# A minibinder for a bacterial mitomycin resistance protein

The target is a mitomycin resistance protein from bacteria, and the sequence used here may be just one domain of it. Its binding site is formed by short stretches of helix and the loops next to them.

Target sequence: MQLANVGPATAGDLLLLGIRSLSELRGRDAFELYDALCRKTRERHDPCVIDVFLALVDHANGAPERPWWTYTAERKRLTARRAAGKPRR

Starting binder, a 77-residue miniprotein: MTAREILEEAAEKYGATINADGTLDIDENTDIDAIYDAASRLLAEAAGEDPDDYGKDVDTTPAQQREMIDYALEALQ

This is the structural model for those sequences.
Amino acid sequence: MQLANVGPATAGDLLLLGIRSLSELRGRDAFELYDALCRKTRERHDPCVIDVFLALVDHANGAPERPWWTYTAERKRLTARRAAGKPRR
Amino acid sequence: MTAREILEEAAEKYGATINADGTLDIDENTDIDAIYDAASRLLAEAAGEDPDDYGKDVDTTPAQQREMIDYALEALQ
């Protein structure tokens, strides 16, 4: 499956997480995926990786495919809510 | 100078043409990577992100590079 937001590096990250198709992202949480990736690789990644996961999850949940850079504002808003101890609803 | 004007100047500096309708024309002499870098930095700044570390771990295809430039030209003020 060819996805605009998935180049070779992102494809490798998804495989490390055991994800082989877009449908496997349905209902997943982008921050949980990011945290799992950081644990698996034992390193901190660029926060824009969260933007990519937000785009992929949104697409898997039925939204039109959108470029990852259009998710940065949502990621920052969600990051602020998580720091305040209020999970996403 | 506005962020959009900065990007337009960078585009012309690196060999692109801004059409009357605001769209970007490129050819074999255009340094698309340099224009993409300018667009990425300006979008990062607009979003309150670090322009030196925005999207650096994300492999951006040539098609996405063009798409981000076009997005920035419309979105930036």
């Amino acid at each position: 499956m060819q996805l605009a937001n998935v180049g070779p590096a992102t494809a490798g990250d998804l495989l490390l997480l055991g994800i082989r198709s877009l449908s496997e992202l349905r209902g997943r949480d982008a921050f949980e995926l990011y945290d799992a990736l950081c644990r698996k690789t034992r390193e901190r990644h660029d926060p824009c990786v969260i933007d990519v996961f937000l785009a992929l999850v949104d697409h898997a949940n039925g939204a039109p495919e959108r470029p990852w850079w259009t998710y940065t504002a949502e990621r920052k808003r969600l990051t602020a809510r998580r720091a305040a101890g209020k999970p996403r609803r | 100078m506005t962020a959009r004007e900065i990007l337009e100047e960078a585009a012309e500096k690196y060999g692109a043409t801004i059409n009357a309708d605001g769209t970007l024309d490129i050819d074999e002499n255009t340094d698309i990577d340099a224009i993409y870098d300018a667009a990425s930095r300006l979008l990062a700044e607009a979003a309150g992100e670090d322009p030196d570390d925005y999207g650096k771990d994300v492999d951006t295809t040539p098609a996405q590079q063009r798409e981000m430039i076009d997005y920035a030209l419309e979105a930036l003020q």

The site spans target residues near the N-terminus, from Arg44 to Val52, and from Trp68 to Lys76. Every mutation is made in the binder, and each mutant is compared with the parent sequence, meaning the best design so far. All structures and binding effects here come from computation, not from experiment.

## The binder's long loop and the target's helices

What happens when p.Tyr54Glu, p.Val58Thr and p.Tyr71Lys are made together? In the binder's long loop, Tyr54 rests against the target's Cys48, Trp68 and Thr72, hydrogen bonding to the threonine, while Val58 meets target Cys48, Val49, Val52 and Trp68. Tyr71, on the binder's third helix, lies against target Trp69 and Thr70. The mutant is a far poorer predicted binder, with no reliable placement on the target. Putting polar groups on these largely hydrophobic surfaces is the likely cost, though no single mutation can be blamed.

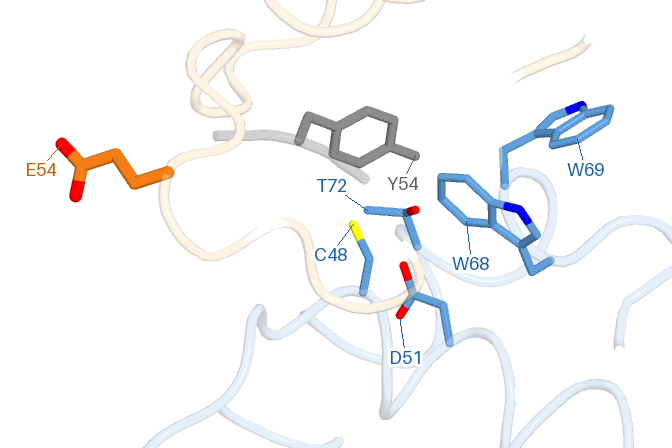
The p.Tyr54Glu mutation, overlaid on the parent's pose near target Cys48, Trp68 and Thr72, with the old side chain gray, the new one orange and target residues blue. The close-ups each come from a single predicted structure, whose polar contacts are dashed; the text counts only contacts that most of the models share.

How does p.Glu49Tyr fare? The binder's loop residue Glu49 forms salt bridges with the target's Arg75 and Lys76 and also contacts target Thr72. Predicted binding is much weaker, and the complex is left uncertain. A neutral ring cannot make salt bridges, which suggests that this basic patch needs an acidic partner.

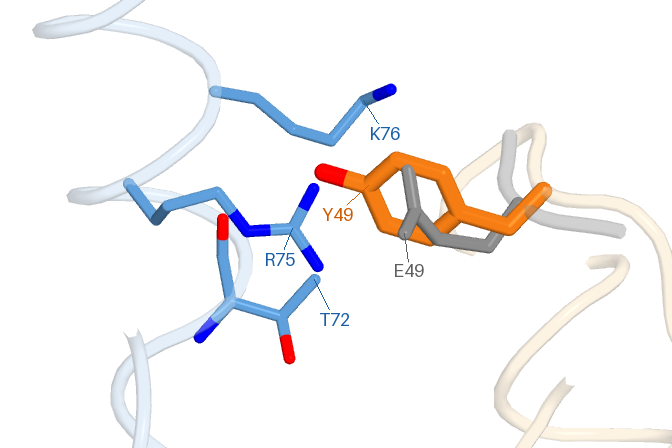
The p.Glu49Tyr mutation, overlaid on the parent's pose beside target Thr72, Arg75 and Lys76.

## The third helix and the target's Trp69

What does p.Glu67Leu do? On the binder's third helix, Glu67 sits against the target's Pro67 and Trp69. Predicted binding is about the same, so the parent sequence stays. Leucine keeps the tryptophan contact but leaves the proline, and binder Gln64 loses a hydrogen bond to target Asn5. The glutamate may contribute more through its carbon chain than through its charge.

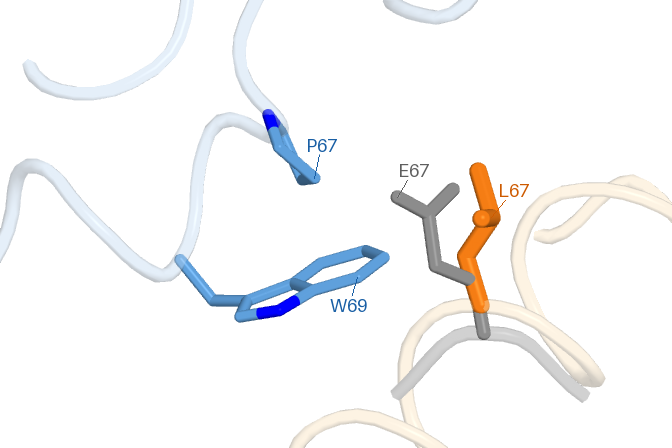
The p.Glu67Leu mutation beside target Pro67 and Trp69.

What about p.Gln64Trp, p.Glu67Asn and p.Met68Ile, all on this helix? Binder Gln64 hydrogen bonds to the backbone of target Ala4 and to target Asn5. It also touches target Trp69, as do binder Glu67 and Met68, and the methionine reaches target Trp68 too. This mutant is predicted to bind more weakly and has no trustworthy pose. Lost hydrogen bonds or a disturbed fit around the tryptophans could be responsible, but the effects cannot be separated.

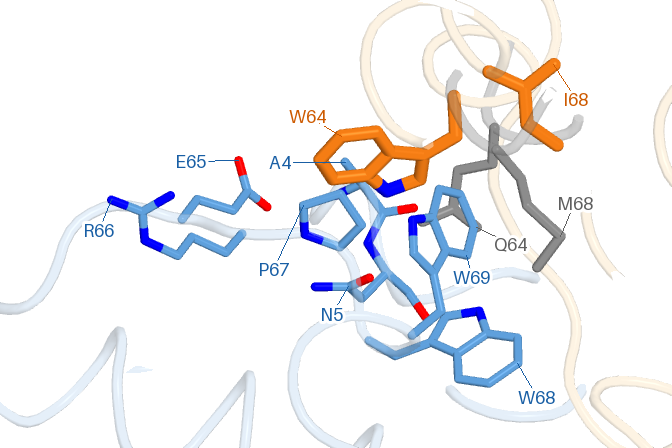
The p.Gln64Trp and p.Met68Ile mutations near target Ala4, Asn5, Trp68 and Trp69.

How does the binder respond to p.Tyr71Leu? The tyrosine being replaced lies against the target's Trp69 and Thr70. The result is a much poorer predicted binder whose position is unresolved. Leucine is hydrophobic but shorter and not flat, so hydrophobicity alone seems insufficient here.

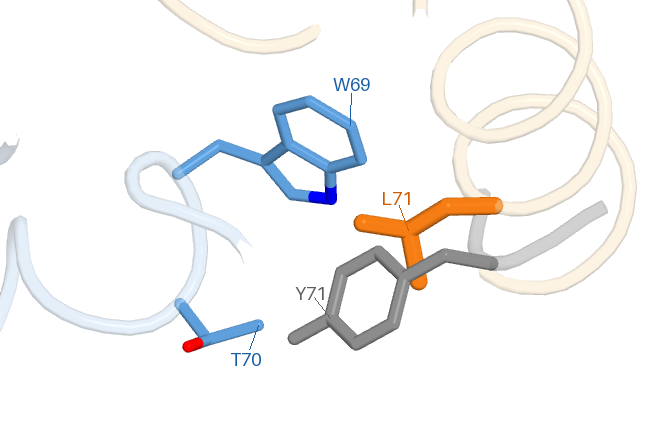
The p.Tyr71Leu mutation beside target Trp69 and Thr70.

And what of p.Tyr71Glu? It replaces the same ring, next to target Trp69 and Thr70, with an acid. Predicted binding is weaker, again without a dependable pose. Since both an apolar and a charged replacement lose ground, the tyrosine's particular shape probably matters.

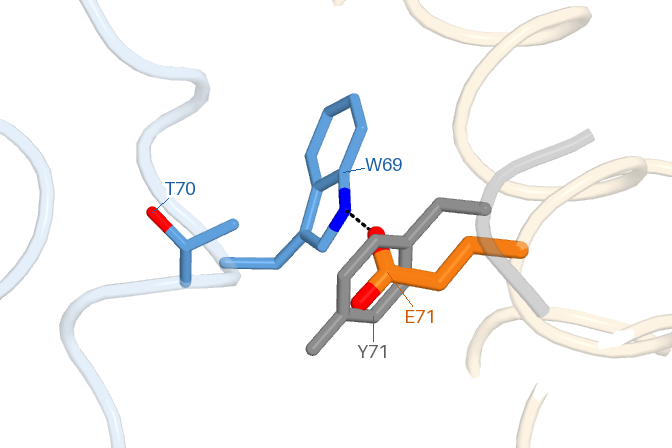
The p.Tyr71Glu mutation beside target Trp69 and Thr70.

What follows from p.Gln65Leu? Gln65 is also on the binder's third helix but has no lasting contact with the target. The mutant is predicted to bind more tightly and becomes the parent sequence. The leucine makes no steady contact either, yet binder Leu43 now reaches target Trp69, and the backbones of binder Ala47 and Gly48 hydrogen bond to target Lys76. The effect appears indirect, perhaps through how the binder's helices settle together.

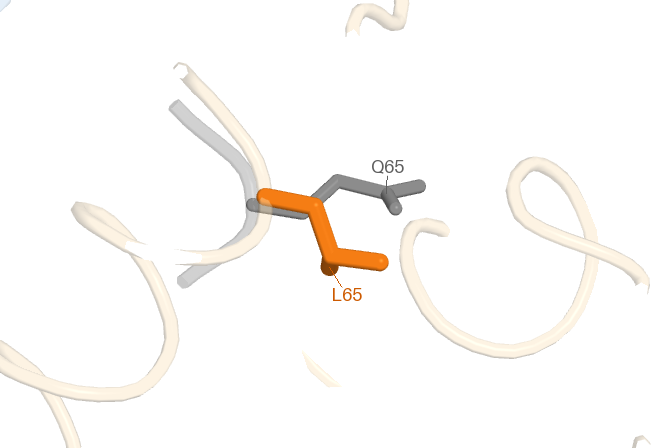
The p.Gln65Leu mutation, with no target residue close enough to draw.

## The loop beside the target's Asp46

What is the effect of p.Gly55Met? Gly55, in the binder's long loop, hydrogen bonds through its backbone to the target's Asp46. Predicted binding becomes far weaker, and no convincing complex emerges. In this parent sequence, the loop may not accommodate a long side chain in place of glycine.

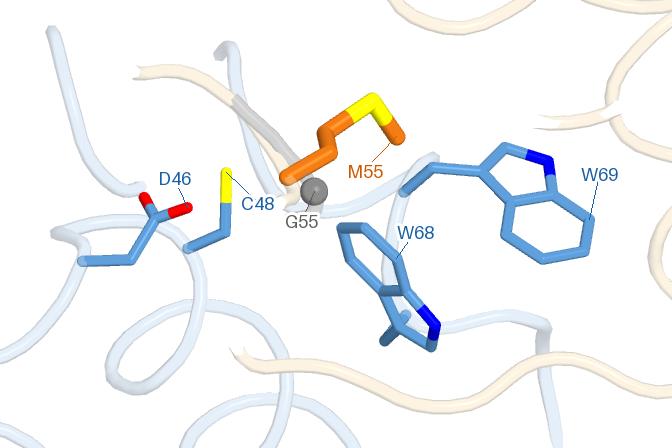
The p.Gly55Met mutation near target Asp46, Cys48, Trp68 and Trp69.

How does p.Gly55Met behave alongside p.Tyr36Phe and p.Tyr71Phe? Binder Gly55 makes the backbone bond to target Asp46, Tyr36 on the binder's second helix only grazes target Trp68, and binder Tyr71 rests on target Trp69. This is a far poorer predicted binder, with an uncertain pose. The methionine alone is already costly in this parent, so little can be learned about removing the tyrosine hydroxyls.

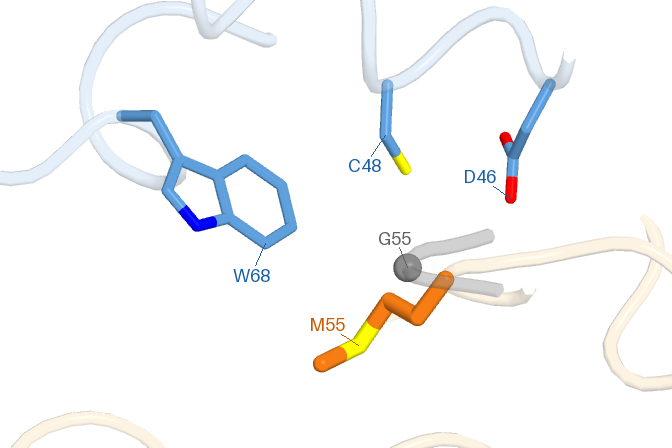
The p.Gly55Met mutation of this triple mutant near target Asp46, Cys48 and Trp68.

What do p.Ile32Thr, p.Asp53Ser and p.Asp57Ser do together? Ile32, on the binder's second helix, has no steady target contact. In the loop, binder Asp53 sits near the like charge of target Asp46, while binder Asp57 touches and hydrogen bonds to that same residue. The mutant is predicted to bind much more weakly and cannot be placed reliably. Any relief of charge repulsion is apparently outweighed, perhaps by a looser loop or a less stable fold.

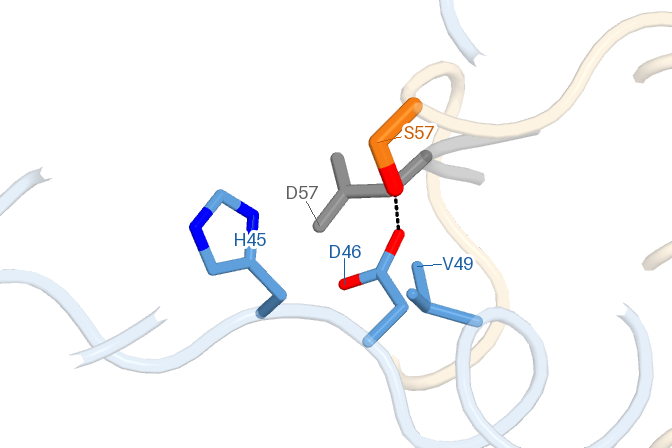
The p.Asp57Ser mutation beside target His45, Asp46 and Val49.

## Around the interface and away from it

How does p.Ala20Glu compare with the parent sequence? Ala20 lies in a binder loop with no persistent target contact. Predicted binding is essentially unchanged, and the mutation is not kept. The glutamate also stays clear of the target, which probably explains the tolerance, although binder Tyr71 regains a contact with target Thr70.

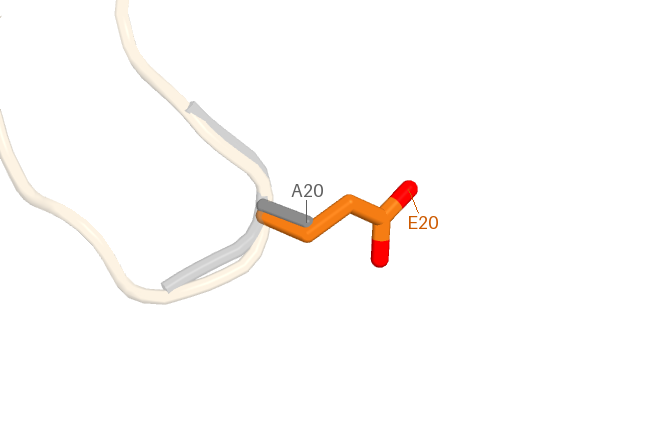
The p.Ala20Glu mutation, with no target residue near enough to show.

What comes of combining p.Leu43Trp, p.Gln64Met and p.Met68Leu? Binder Leu43, on the second helix, and Met68 both touch the target's Trp69, while binder Gln64 hydrogen bonds to target Ala4 and Asn5. Predicted binding is far weaker, with no well-defined complex. Methionine cannot replace the glutamine's hydrogen bonds, and the added tryptophan may crowd target Trp69, but neither idea is tested alone.

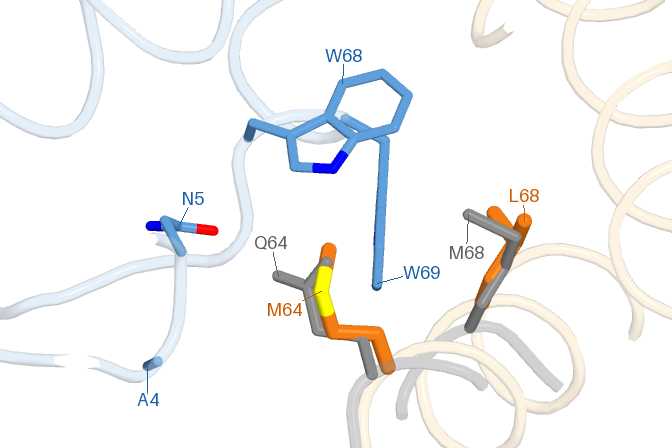
The p.Gln64Met and p.Met68Leu mutations near target Ala4, Asn5, Trp68 and Trp69.

What about p.Asp53Glu with p.Glu67Phe and p.Tyr71Phe? Binder Asp53 lies near the target's Asp46, and binder Glu67 and Tyr71 both contact target Trp69. The mutant is a much poorer predicted binder, and its pose is in doubt. Extra aromatic surface near the tryptophan does not guarantee a fit, although the longer acid at position 53 could also be at fault.

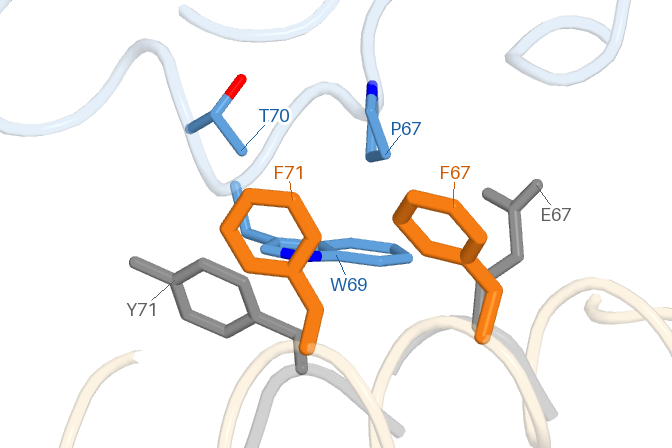
The p.Glu67Phe and p.Tyr71Phe mutations, overlaid on the parent's pose near target Pro67, Trp69 and Thr70.

How do p.Ala20Glu, p.Glu45Leu and p.Gly55Met fare as a set? Neither Ala20 nor Glu45, on the binder's second helix, keeps contact with the target, while Gly55 has its backbone bond to target Asp46. Predicted binding is stronger, and all three mutations enter the parent sequence. Binder Met55 retains the backbone bond and adds contacts with target Cys48 and Trp68, while Glu20 and Leu45 stay off the interface.

Nearby, binder Tyr54 leaves target Trp68 and hydrogen bonds to target Arg75, and binder Tyr71 touches target Thr70. Binder Gly48 loses its bond to target Lys76, and binder Glu49 its contact with target Thr72. Since p.Gly55Met alone is harmful and p.Ala20Glu alone is neutral, the gain seems to depend on context. Leu45 may help the loop seat the methionine, but it is never tested alone.

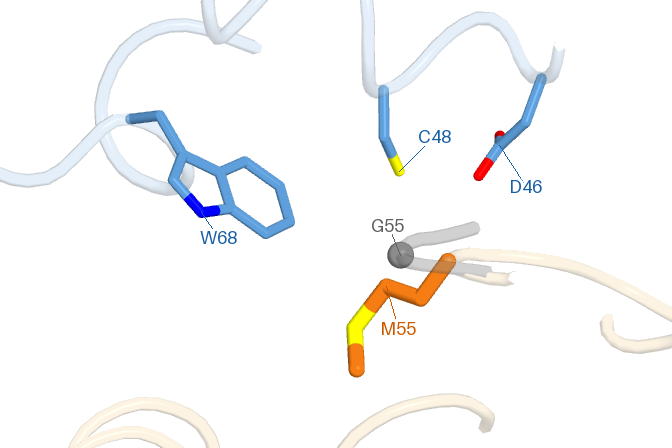
The p.Gly55Met mutation of this mutant beside target Asp46, Cys48 and Trp68.

## The loop and the binder's helices

What does p.Asp57Ser do by itself? Binder Asp57 rests against the target's His45 and Asp46 and hydrogen bonds to the backbone of the latter. The mutant is predicted to bind more weakly. Serine hydrogen bonds to target Asp46 through both backbone and side chain, but loses the close packing and the bond to the target's backbone. A carboxylate is probably the better fit for that backbone.

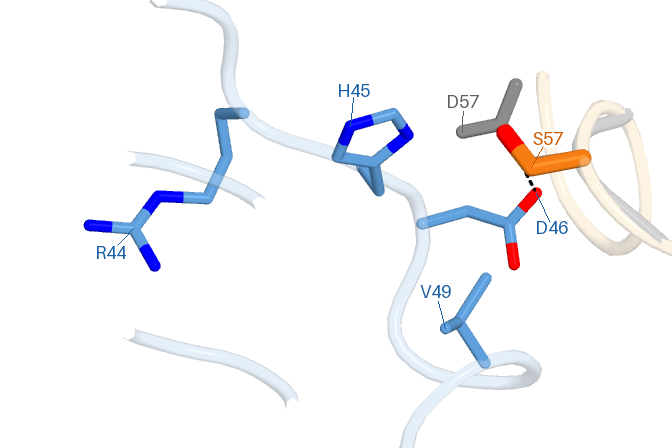
The p.Asp57Ser mutation near target Arg44, His45, Asp46 and Val49.

How is p.Glu67His received? In this parent sequence, binder Glu67 lies against the target's Trp69. Predicted binding turns out much weaker. Histidine only brushes the tryptophan, whereas leucine keeps that contact in an earlier parent at no evident cost. Maintaining the contact therefore seems more important than the negative charge.

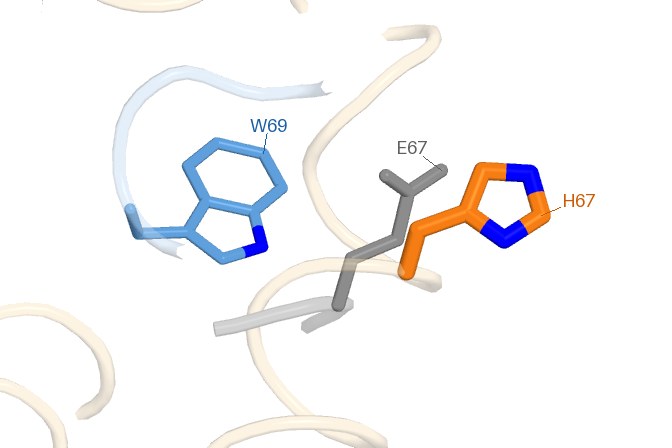
The p.Glu67His mutation beside target Trp69.

What does p.Ala10Val bring? Ala10, on the binder's first helix, has no steady contact with the target. The mutant is a better predicted binder and takes over as the parent sequence. Valine also stays off the interface, and the only contact change is that binder Lys56 loses a backbone hydrogen bond to target Asp46. The contacts do not explain the gain.

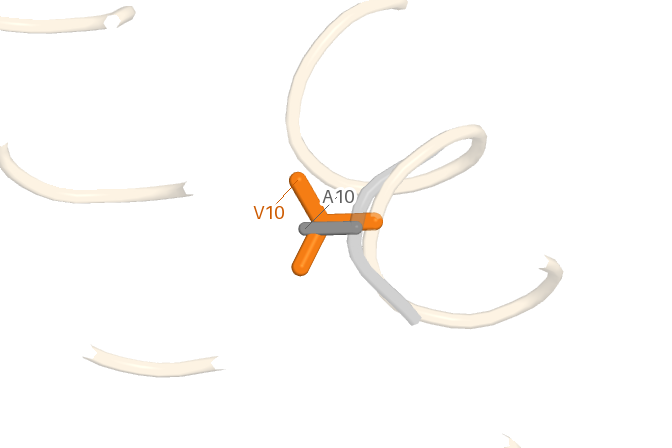
The p.Ala10Val mutation, with no target residue within drawing range.

What happens with p.Val58Leu? Binder Val58 nestles among the target's Cys48, Val49, Val52 and Trp68. This mutant is predicted to bind far more weakly. Leucine keeps the cysteine and tryptophan contacts but loses both valines. Binder Met55 and Asp57 lose hydrogen bonds to target Asp46, and Asp57 leaves target His45. New contacts from binder Tyr54, Met55 and Lys56 do not compensate. The longer side chain probably displaces the loop from a pocket sized for valine.

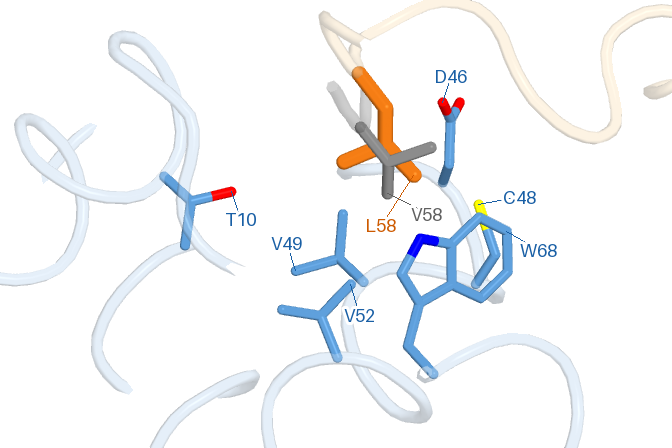
The p.Val58Leu mutation among target Asp46, Cys48, Val49, Val52 and Trp68.

What is the effect of p.Lys56Asn? Lys56, in the binder's long loop, only skims the target's Arg44 and Asp46. Predicted binding is much weaker. Asparagine gains a backbone hydrogen bond to target Asp46, but binder Ala47 loses its bond to target Lys76, binder Val58 leaves target Val52, and binder Glu67 leaves target Trp69. These scattered losses suggest that the whole binder shifts, possibly because the lysine helps shape the loop or offsets nearby acids.

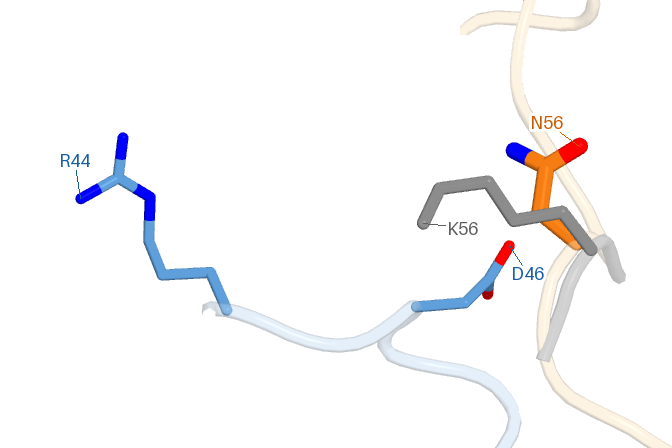
The p.Lys56Asn mutation near target Arg44 and Asp46.

## What the target wants from a binder

The best design carries p.Ala10Val, p.Ala20Glu, p.Glu45Leu, p.Gly55Met and p.Gln65Leu. It is a far better predicted binder than the starting design, and its interface is modelled with confidence.

Best binder sequence: MTAREILEEVAEKYGATINEDGTLDIDENTDIDAIYDAASRLLALAAGEDPDDYMKDVDTTPAQLREMIDYALEALQ

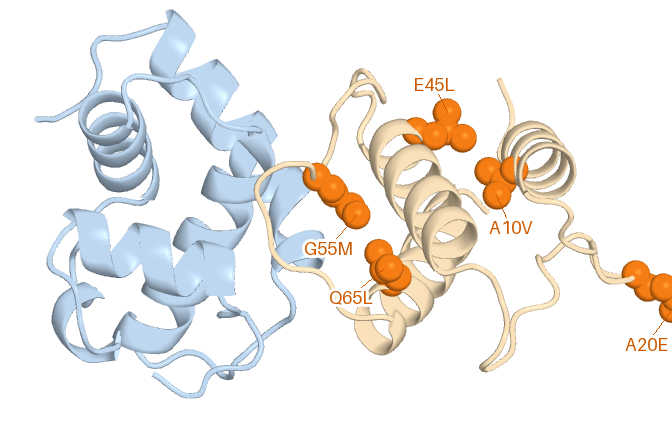
The whole final complex, with the target pale blue, the binder pale orange and side chains that differ from the start as orange spheres.

The predictions favor a binder whose long loop fits the target closely. Glutamate at binder position 49 pairs with target Arg75 and Lys76, aspartate at 57 meets target His45 and Asp46, and a compact valine at 58 fills the pocket of target Cys48, Val49, Val52 and Trp68. Binder Tyr54 covers target Cys48, and binder Asp59, never mutated here, hydrogen bonds to target Gly7, Ala9 and Thr10. Methionine at binder position 55 reaches target Trp68, but is favored only in company with p.Ala20Glu and p.Glu45Leu.

The other focus is the target's Trp69, surrounded by binder Leu43, Gln64, Glu67, Met68 and Tyr71. The predictions prefer tyrosine at 71 and a side chain at 67 that keeps touching the tryptophan, such as glutamate or leucine. Away from the interface, they also favor the more hydrophobic Val10 and Leu65 in the binder.

They argue against removing the charge at binder position 49, replacing Lys56 with asparagine, shortening Asp57 to serine, enlarging Val58, placing histidine at 67 or giving up the ring at 71. A new hydrogen bond appears to be a poor trade when it costs the surrounding packing.